Side-chain swaps in a minibinder against a protein adenylyltransferase

A helical phenylalanine, surrounded by binder side chains in the starting model, was the most distinctive residue of the site on this protein adenylyltransferase. It belonged to a hydrophobic patch bordered by acidic residues, a strand and a loop lysine. All structures were modelled, and every effect on binding should be read as a prediction, not a measurement.

Target sequence, which may be a single domain: MDALSLLGKNTDMIKRRFGVVKIGVFGSYARREAGEESDVDVLVEFEKGRSTFDNFMDILFYLEELLGKKVDLITTSGLDRHIRPYVEKEVVWL

Starting minibinder, 94 residues: MEEERREFAKLKGLERLLRRFFDEIEKDIGSDEEVYYDIIISLLREKANKVDDPESRAFRRFAQGLEQTGDGGEKIKLKDLKEIFLSAARKAEQ

Predicted starting complex, target first:
């Protein structure tokens, strides 16, 4: 099962377990250009009060185990302003 | 079960790695002294280097966690930050 399918099947659990408002992919996976060794670029928006270092690391390690791939995890609040328009234009919310 | 044990074994050195990182800092900074998050992020990124090896990846992940969830202008006692990092590492090793 590919990374997008695995992630899509688990979004409800991820939202409940980690306090996530929404989760999406961007980058090569969103553009359908990913190879077998491509990192998975994931964007999350945390519920108020849930954007903590512990929670971020927990979901990062969880996603890497779930997908069996390297994950580059970004939060909506931490998204760099210079790339934000490009990411927001291409993100596929799950 | 074998995939779970391999992932767990892959992460078992993380706590030891982070203890070494803080031991090096503690040569110059007392554990009760406060440090800026930006300083720790810079040190982690310096250790991460551009090579994609497991130790560099671990340092990048922890730097990213601070960047995405912290305020770089905030200060924290070195010992408190150390415990936050080690707690995250222990959870990942479970």
């Amino acid at each position: 099962m590919d990374a997008l399918s695995l992630l899509g099947k688990n979004t409800d659990m991820i939202k409940r377990r980690f306090g996530v408002v929404k989760i999406g992919v961007f980058g090569s996976y969103a553009r359908r250009e990913a190879g077998e060794e491509s990192d998975v670029d994931v964007l999350v928006e945390f519920e108020k009060g849930r954007s903590t270092f512990d929670n971020f690391m927990d979901i990062l390690f969880y996603l890497e185990e779930l997908l069996g791939k390297k994950v580059d995890l970004i939060t909506t609040s931490g998204l760099d302003r210079h790339i934000r328009p490009y990411v927001e234009k291409e993100v596929v919310w799950l | 079960m074998e995939e779970e044990r391999r992932e767990f074994a892959k992460l078992k050195g993380l706590e030891r790695l982070l203890r070494r990182f803080f031991d090096e800092i503690e040569k110059d900074i007392g554990s009760d002294e406060e440090v800026y998050y930006d300083i720790i992020i810079s040190l982690l990124r310096e250790k991460a280097n551009k090579v994609d090896d497991p130790e560099s990846r671990a340092f990048r992940r922890f730097a990213q966690g601070l960047e995405q969830t912290g305020d770089g202008g905030e200060k924290i006692k070195l010992k408190d930050l150390k415990e936050i990092f080690l707690s995250a590492a222990r959870k990942a090793e479970q």

The binder initially engaged the site mainly through helices 4 and 5. Its F62, L66, T69, I84 and F85 gathered around target F53, while its Q64 and Q68 hydrogen-bonded to the target strand. Each variant was made from, and compared with, the best design up to that point, termed the working design.

1. The predicted effect of K91R on affinity was strongly beneficial. In binder helix 5, the lysine had formed a salt bridge with target D58, whereas the arginine paired with both D54 and D58 and packed against them. Its broad guanidinium group probably suited these aspartates, which lie a helical turn apart, better than the compact amine of lysine. The variant became the working design.

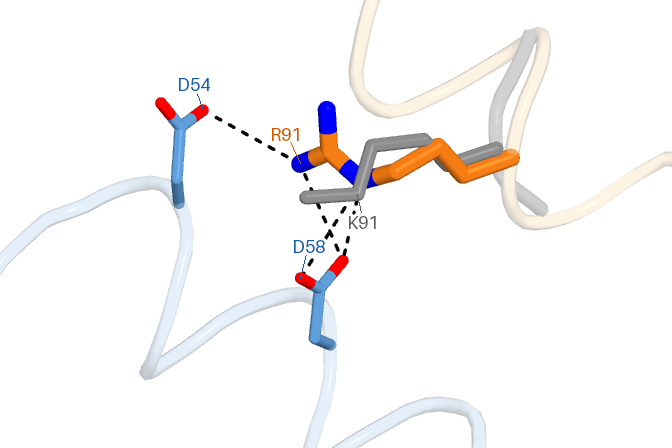
K91R beside target D54 and D58, with the old side chain in gray, the new one in orange and target residues in blue. Only one of the repeated predictions is pictured each time, with dashes for its possible hydrogen bonds; the description keeps to bonds found in a majority of the models.

2. F62I and T69R in the binder were together predicted to weaken binding greatly. Both sit in helix 4, where F62 had rested against target F53, M57 and F61, and T69 had fitted against S51, T52, F53 and F56 while hydrogen-bonding to the F53 backbone. The variant could not be placed reliably on the target. Lost aromatic surface or a bulky charge in the threonine's niche could have been responsible, and neither swap was kept.

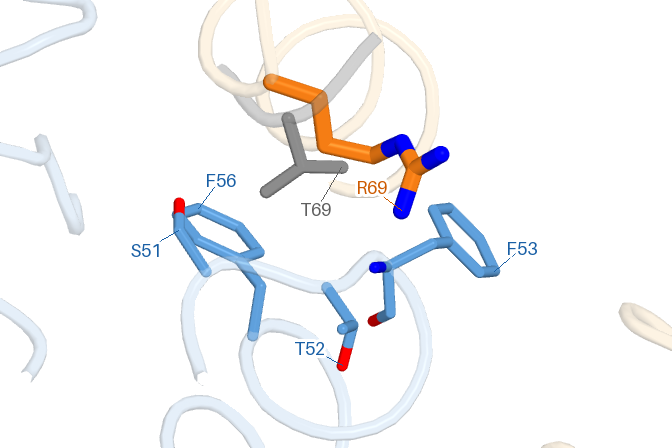
T69R with target S51, T52, F53 and F56, the variant overlaid on the earlier design's pose.

3. The F85M variant's predicted affinity for the target decreased. Methionine at this helix 5 position still touched target F53, as phenylalanine had, but binder F62 lost its contact with target F61. The rigid ring may have supported the surrounding hydrophobic cluster better than a flexible chain could. F85 was retained.

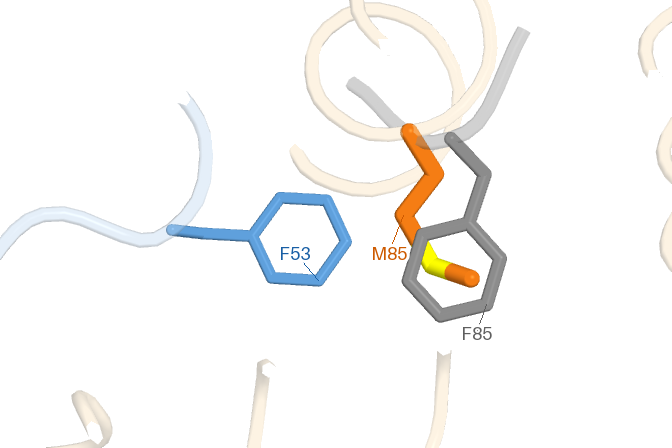
F85M beside target F53.

4. The computed affinity conferred by F8Y and L11F roughly equalled that of the working design. Neither original residue had a persistent target contact. Y8, in helix 1, now lay against target E64 and G68, while F11, in a loop, remained unengaged. Salt bridges appeared from binder K10 to target E65 and from binder D53 to target K70, but binder R91 lost its packing against target D58. The added contacts brought no apparent net benefit, and the swaps were set aside.

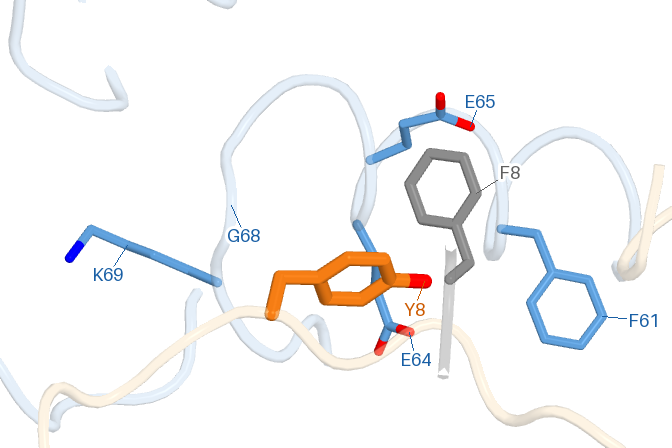
F8Y with target F61, E64, E65, G68 and K69, the old binder overlaid on the new pose.

5. The predicted effect of D52S with G65K on affinity was severely detrimental. Binder D52, in a loop, had formed a salt bridge with target K70, and G65, in helix 4, had just grazed target F53, F56 and M57. No dependable pose emerged for the variant. A long, charged lysine probably fitted poorly where the helix passed so close to the hydrophobic patch, although its effect was not separated from that of removing the aspartate. Both swaps were discarded.

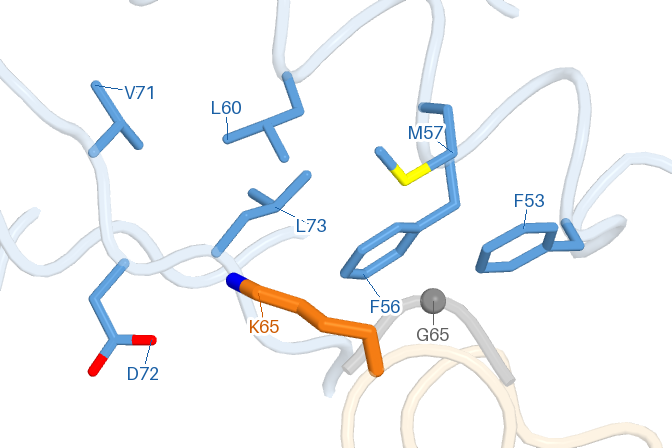
G65K with target F53, F56, M57, L60, V71, D72 and L73.

6. R57H and I84L in the binder were together predicted to strengthen binding. R57, in helix 4, had held its positive charge close to target K70; histidine still lay against K70 and also contacted target E64, forming a hydrogen bond. In helix 5, leucine met target F53 as isoleucine had. Binder D53 gained a salt bridge to K70, while binder T69 lost its hydrogen bond to the F53 backbone. Relief of charge repulsion was a plausible explanation, but neither swap was tested alone. Both joined K91R in the working design.

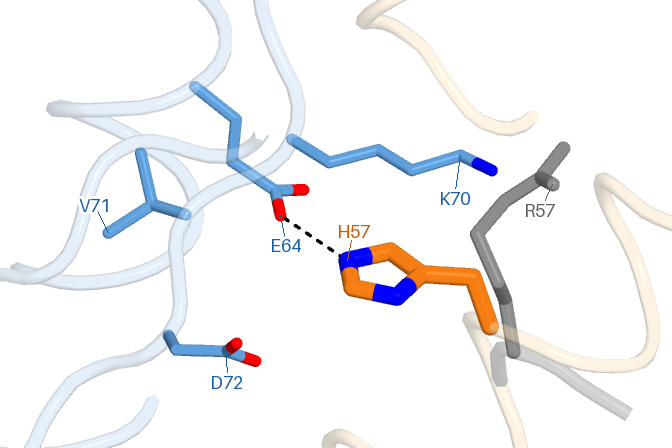
R57H with target E64, K70, V71 and D72.

7. The modelled affinity of the variant carrying L14F and Q64E decreased. Position 14, in helix 2, touched target F61 with either side chain. In helix 4, glutamate preserved the glutamine's contact with target F56 but lost the packing and backbone hydrogen bond with L73. An amide can donate a hydrogen bond whereas a carboxylate cannot, and nearby target D72 may have repelled the new charge. A contribution from L14F could not be excluded, and neither swap was kept.

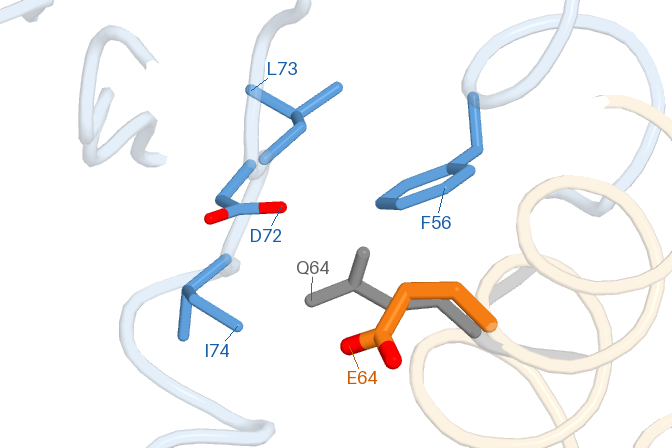
Q64E with target F56, D72, L73 and I74.

8. The predicted affinity conferred by E93A approximately matched that of the working design. Neither glutamate nor alanine at this position, near the end of helix 5, engaged the target consistently, which probably explained the tolerance. The swap was not adopted.

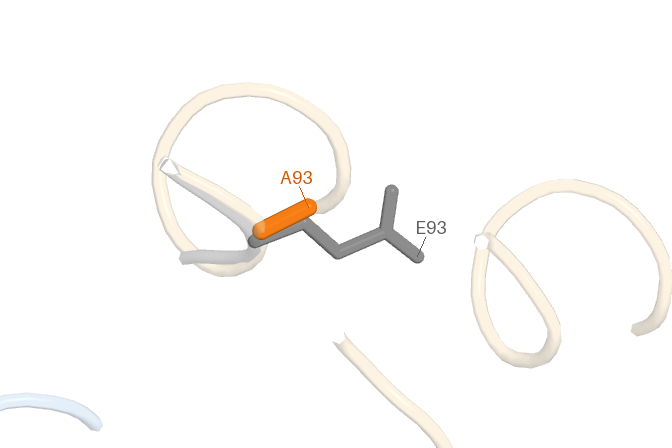
E93A, with no target residue near enough to draw.

9. No appreciable effect on affinity was expected from E7N with F22V. These positions, in binder helices 1 and 2 respectively, lacked lasting target contacts both before and after the swaps. The working design stayed unchanged.

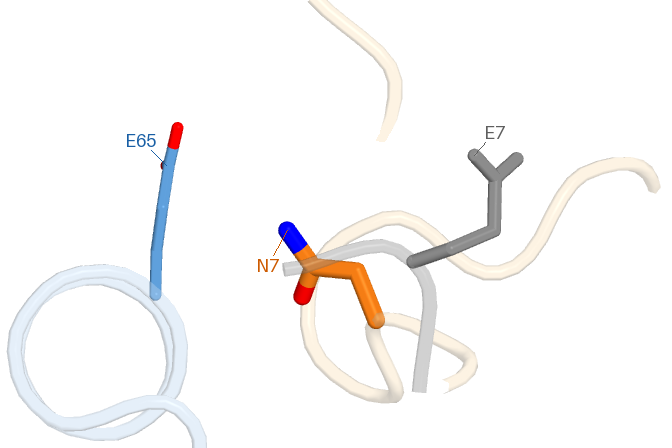
E7N with target E65.

10. E7N alone in the binder was predicted to leave binding essentially as it was. Unlike the glutamate, the asparagine brushed target E65, and binder R61 gained a hydrogen bond to the backbone of target V71. Neither contact yielded an evident advantage, and E7 was retained.

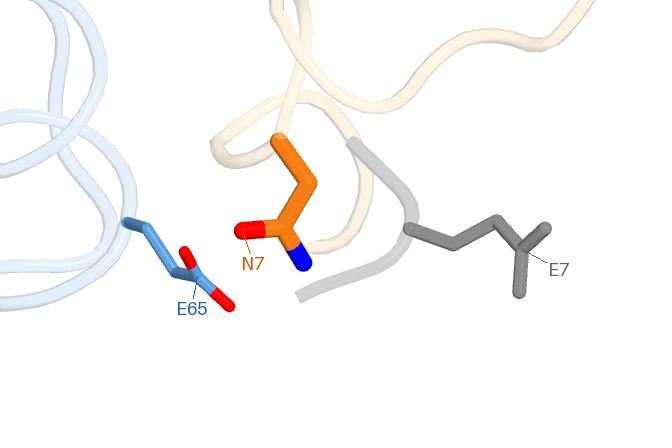
E7N with target E65, the old binder overlaid on the new pose.

11. The H57D variant's predicted affinity for the target was maintained. Aspartate gave up the histidine's contacts with target E64 but stayed against K70 and formed a salt bridge with it. In the binder loop, D52 replaced D53 as a partner of that lysine. These exchanges may have balanced, consistent with a position that accepted either a largely neutral or an acidic residue beside K70. H57 remained in the working design.

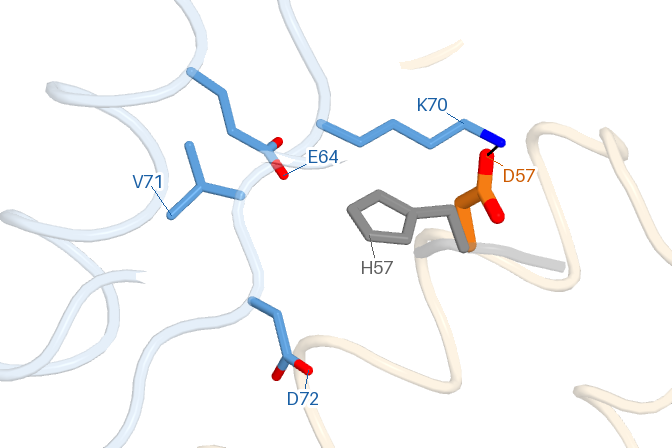
H57D with target E64, K70, V71 and D72.

12. The computed affinity conferred by L84M was comparable to that of the working design. Methionine took over the leucine's contact with target F53, suggesting that this helix 5 position accommodated differently shaped hydrophobic chains. Leucine was kept.

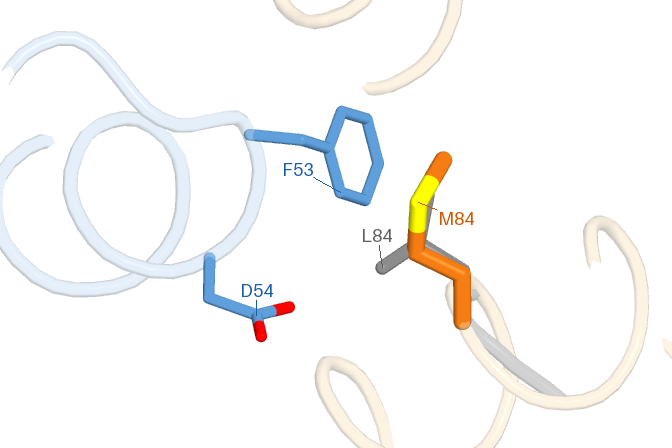
L84M beside target F53 and D54.

13. The expected effect of E7N with L11P on affinity was negligible. Binder position 7 remained without a stable target contact, and the loop proline only skimmed target F61, where leucine had made no regular contact. So light a touch probably contributed little, and neither swap was carried forward.

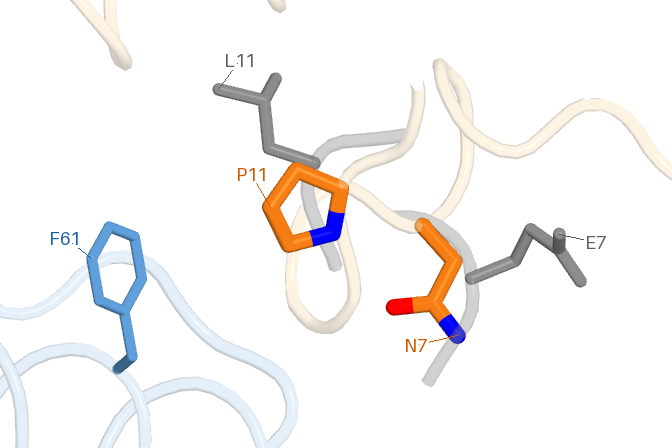
L11P and E7N with target F61.

14. A9E in the binder was predicted to leave binding about unchanged. The helix 1 alanine had rested against target E64, whereas glutamate found no consistent partner. Like charges may have kept the glutamates apart, but the lost contact appeared dispensable. The working design kept A9.

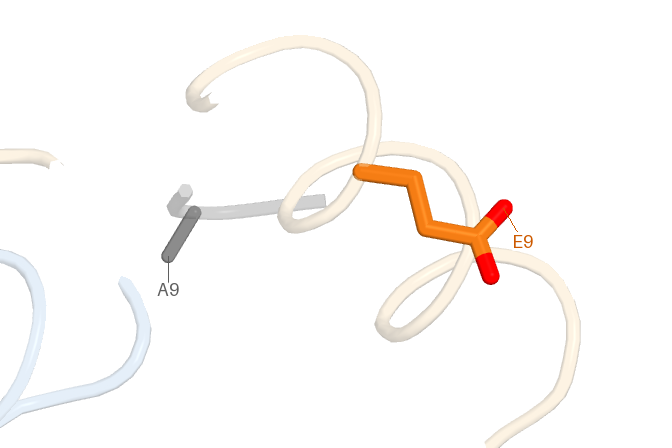
A9E, the old binder overlaid on the new pose, with no target residue near enough to draw.

15. The R61F variant's predicted affinity for the target fell sharply. The arginine, in binder helix 4, had lain along target L60, F61 and E64 and formed a salt bridge with E64. Phenylalanine touched the same residues but could not supply the charge. The ion pair therefore seemed important, and a nonpolar ring may also have shielded the carboxylate from water without compensation. The swap was rejected.

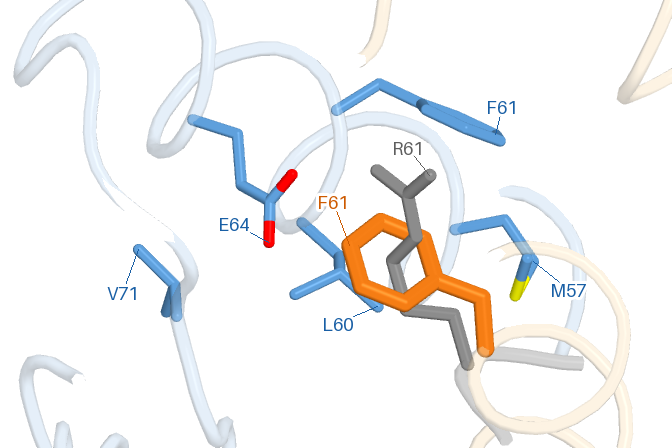
Binder R61F with target M57, L60, F61, E64 and V71.

16. The modelled affinity conferred by E7N and E93A was about equal to that of the working design. These positions, near opposite ends of the binder chain, held no sustained target contact in either form. The combination behaved as each swap had alone and was not adopted.

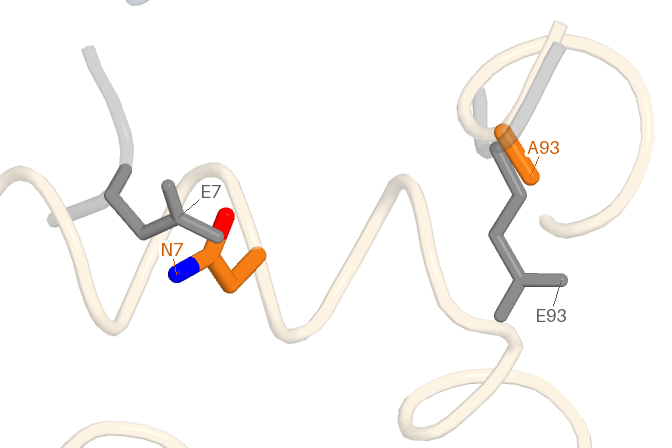
E7N and E93A, the old binder overlaid on the new pose, with no target residue near enough to draw.

17. Essentially no effect on affinity was predicted for E7N with S31P. Neither the helix 1 position nor loop position 31 engaged the target steadily, before or after. The loop apparently tolerated the backbone restriction of proline, but the working design was left as it stood.

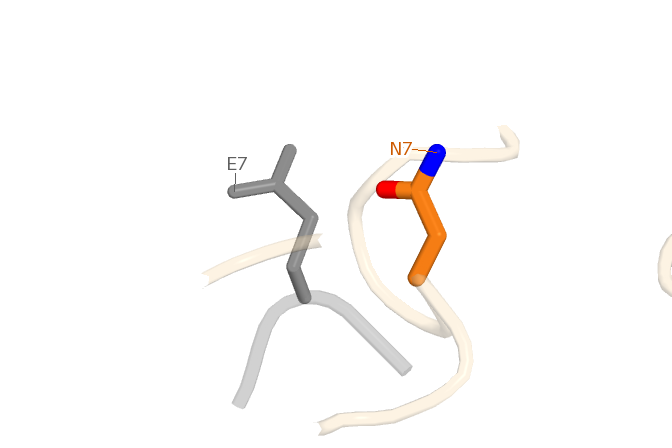
E7N, with no target residue close enough to show.

18. D53G in the binder was predicted to leave binding much as it was. Glycine removed this loop residue's salt bridge with target K70 and made no lasting contact of its own. An ion pair on a loop may be worth little if water solvates its partners nearly as well. D53 was retained.

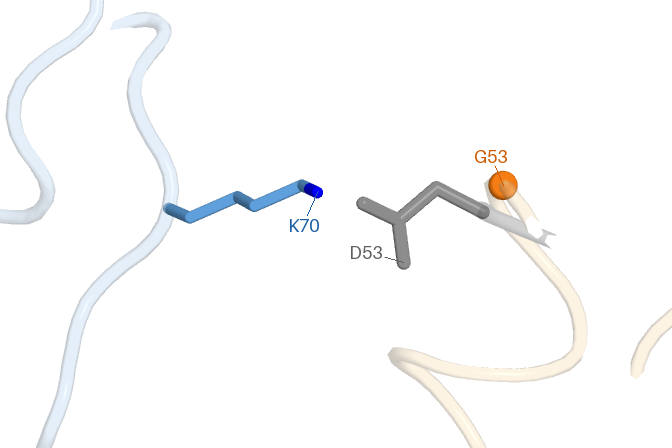
D53G with target K70.

The best design overall was variant 6, which carried R57H, I84L and K91R. Its interface was modelled with confidence, and its predicted binding was far better than that of the starting design.

Final sequence: MEEERREFAKLKGLERLLRRFFDEIEKDIGSDEEVYYDIIISLLREKANKVDDPESHAFRRFAQGLEQTGDGGEKIKLKDLKELFLSAARRAEQ

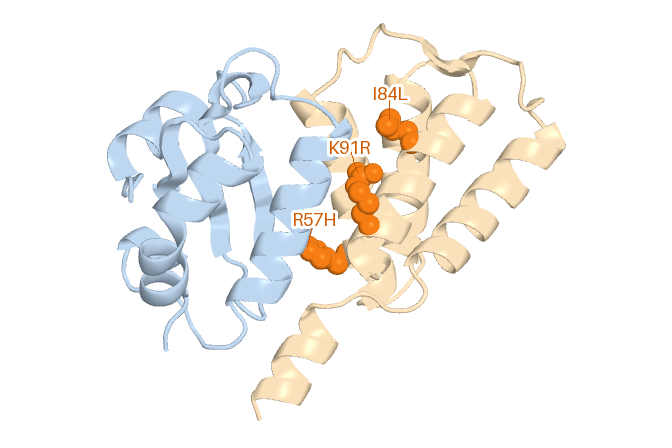
The whole final complex, with the target in pale blue, the binder in pale orange and the side chains changed by R57H, I84L and K91R as orange spheres.

Taken together, the predictions favored a hydrophobic center on binder helices 4 and 5. F62, L66, T69, L84 and F85 surrounded target F53, with A88 against target M57 and A92 against target F61. Phenylalanine was preferred to methionine at binder position 85, whereas leucine and methionine served equally at 84. Variants containing F62I with T69R, or G65K with D52S, fared very poorly, which argued, without isolating a cause, for keeping position 62 aromatic and avoiding long, charged chains at 65 and 69.

Around that center, the predictions favored complementary polar chemistry: arginine at binder position 91 for target D54 and D58, arginine rather than phenylalanine at 61 for target E64, and histidine or aspartate at 57, where a positive charge beside target K70 was probably best avoided. Glutamines at 64 and 68 supplied hydrogen bonds to the target strand, and an acid at 64 appeared unfavorable, though it was tested only alongside another swap. The swaps tried in helix 1 and at binder positions 11, 22, 31, 53 and 93 made little difference to predicted binding.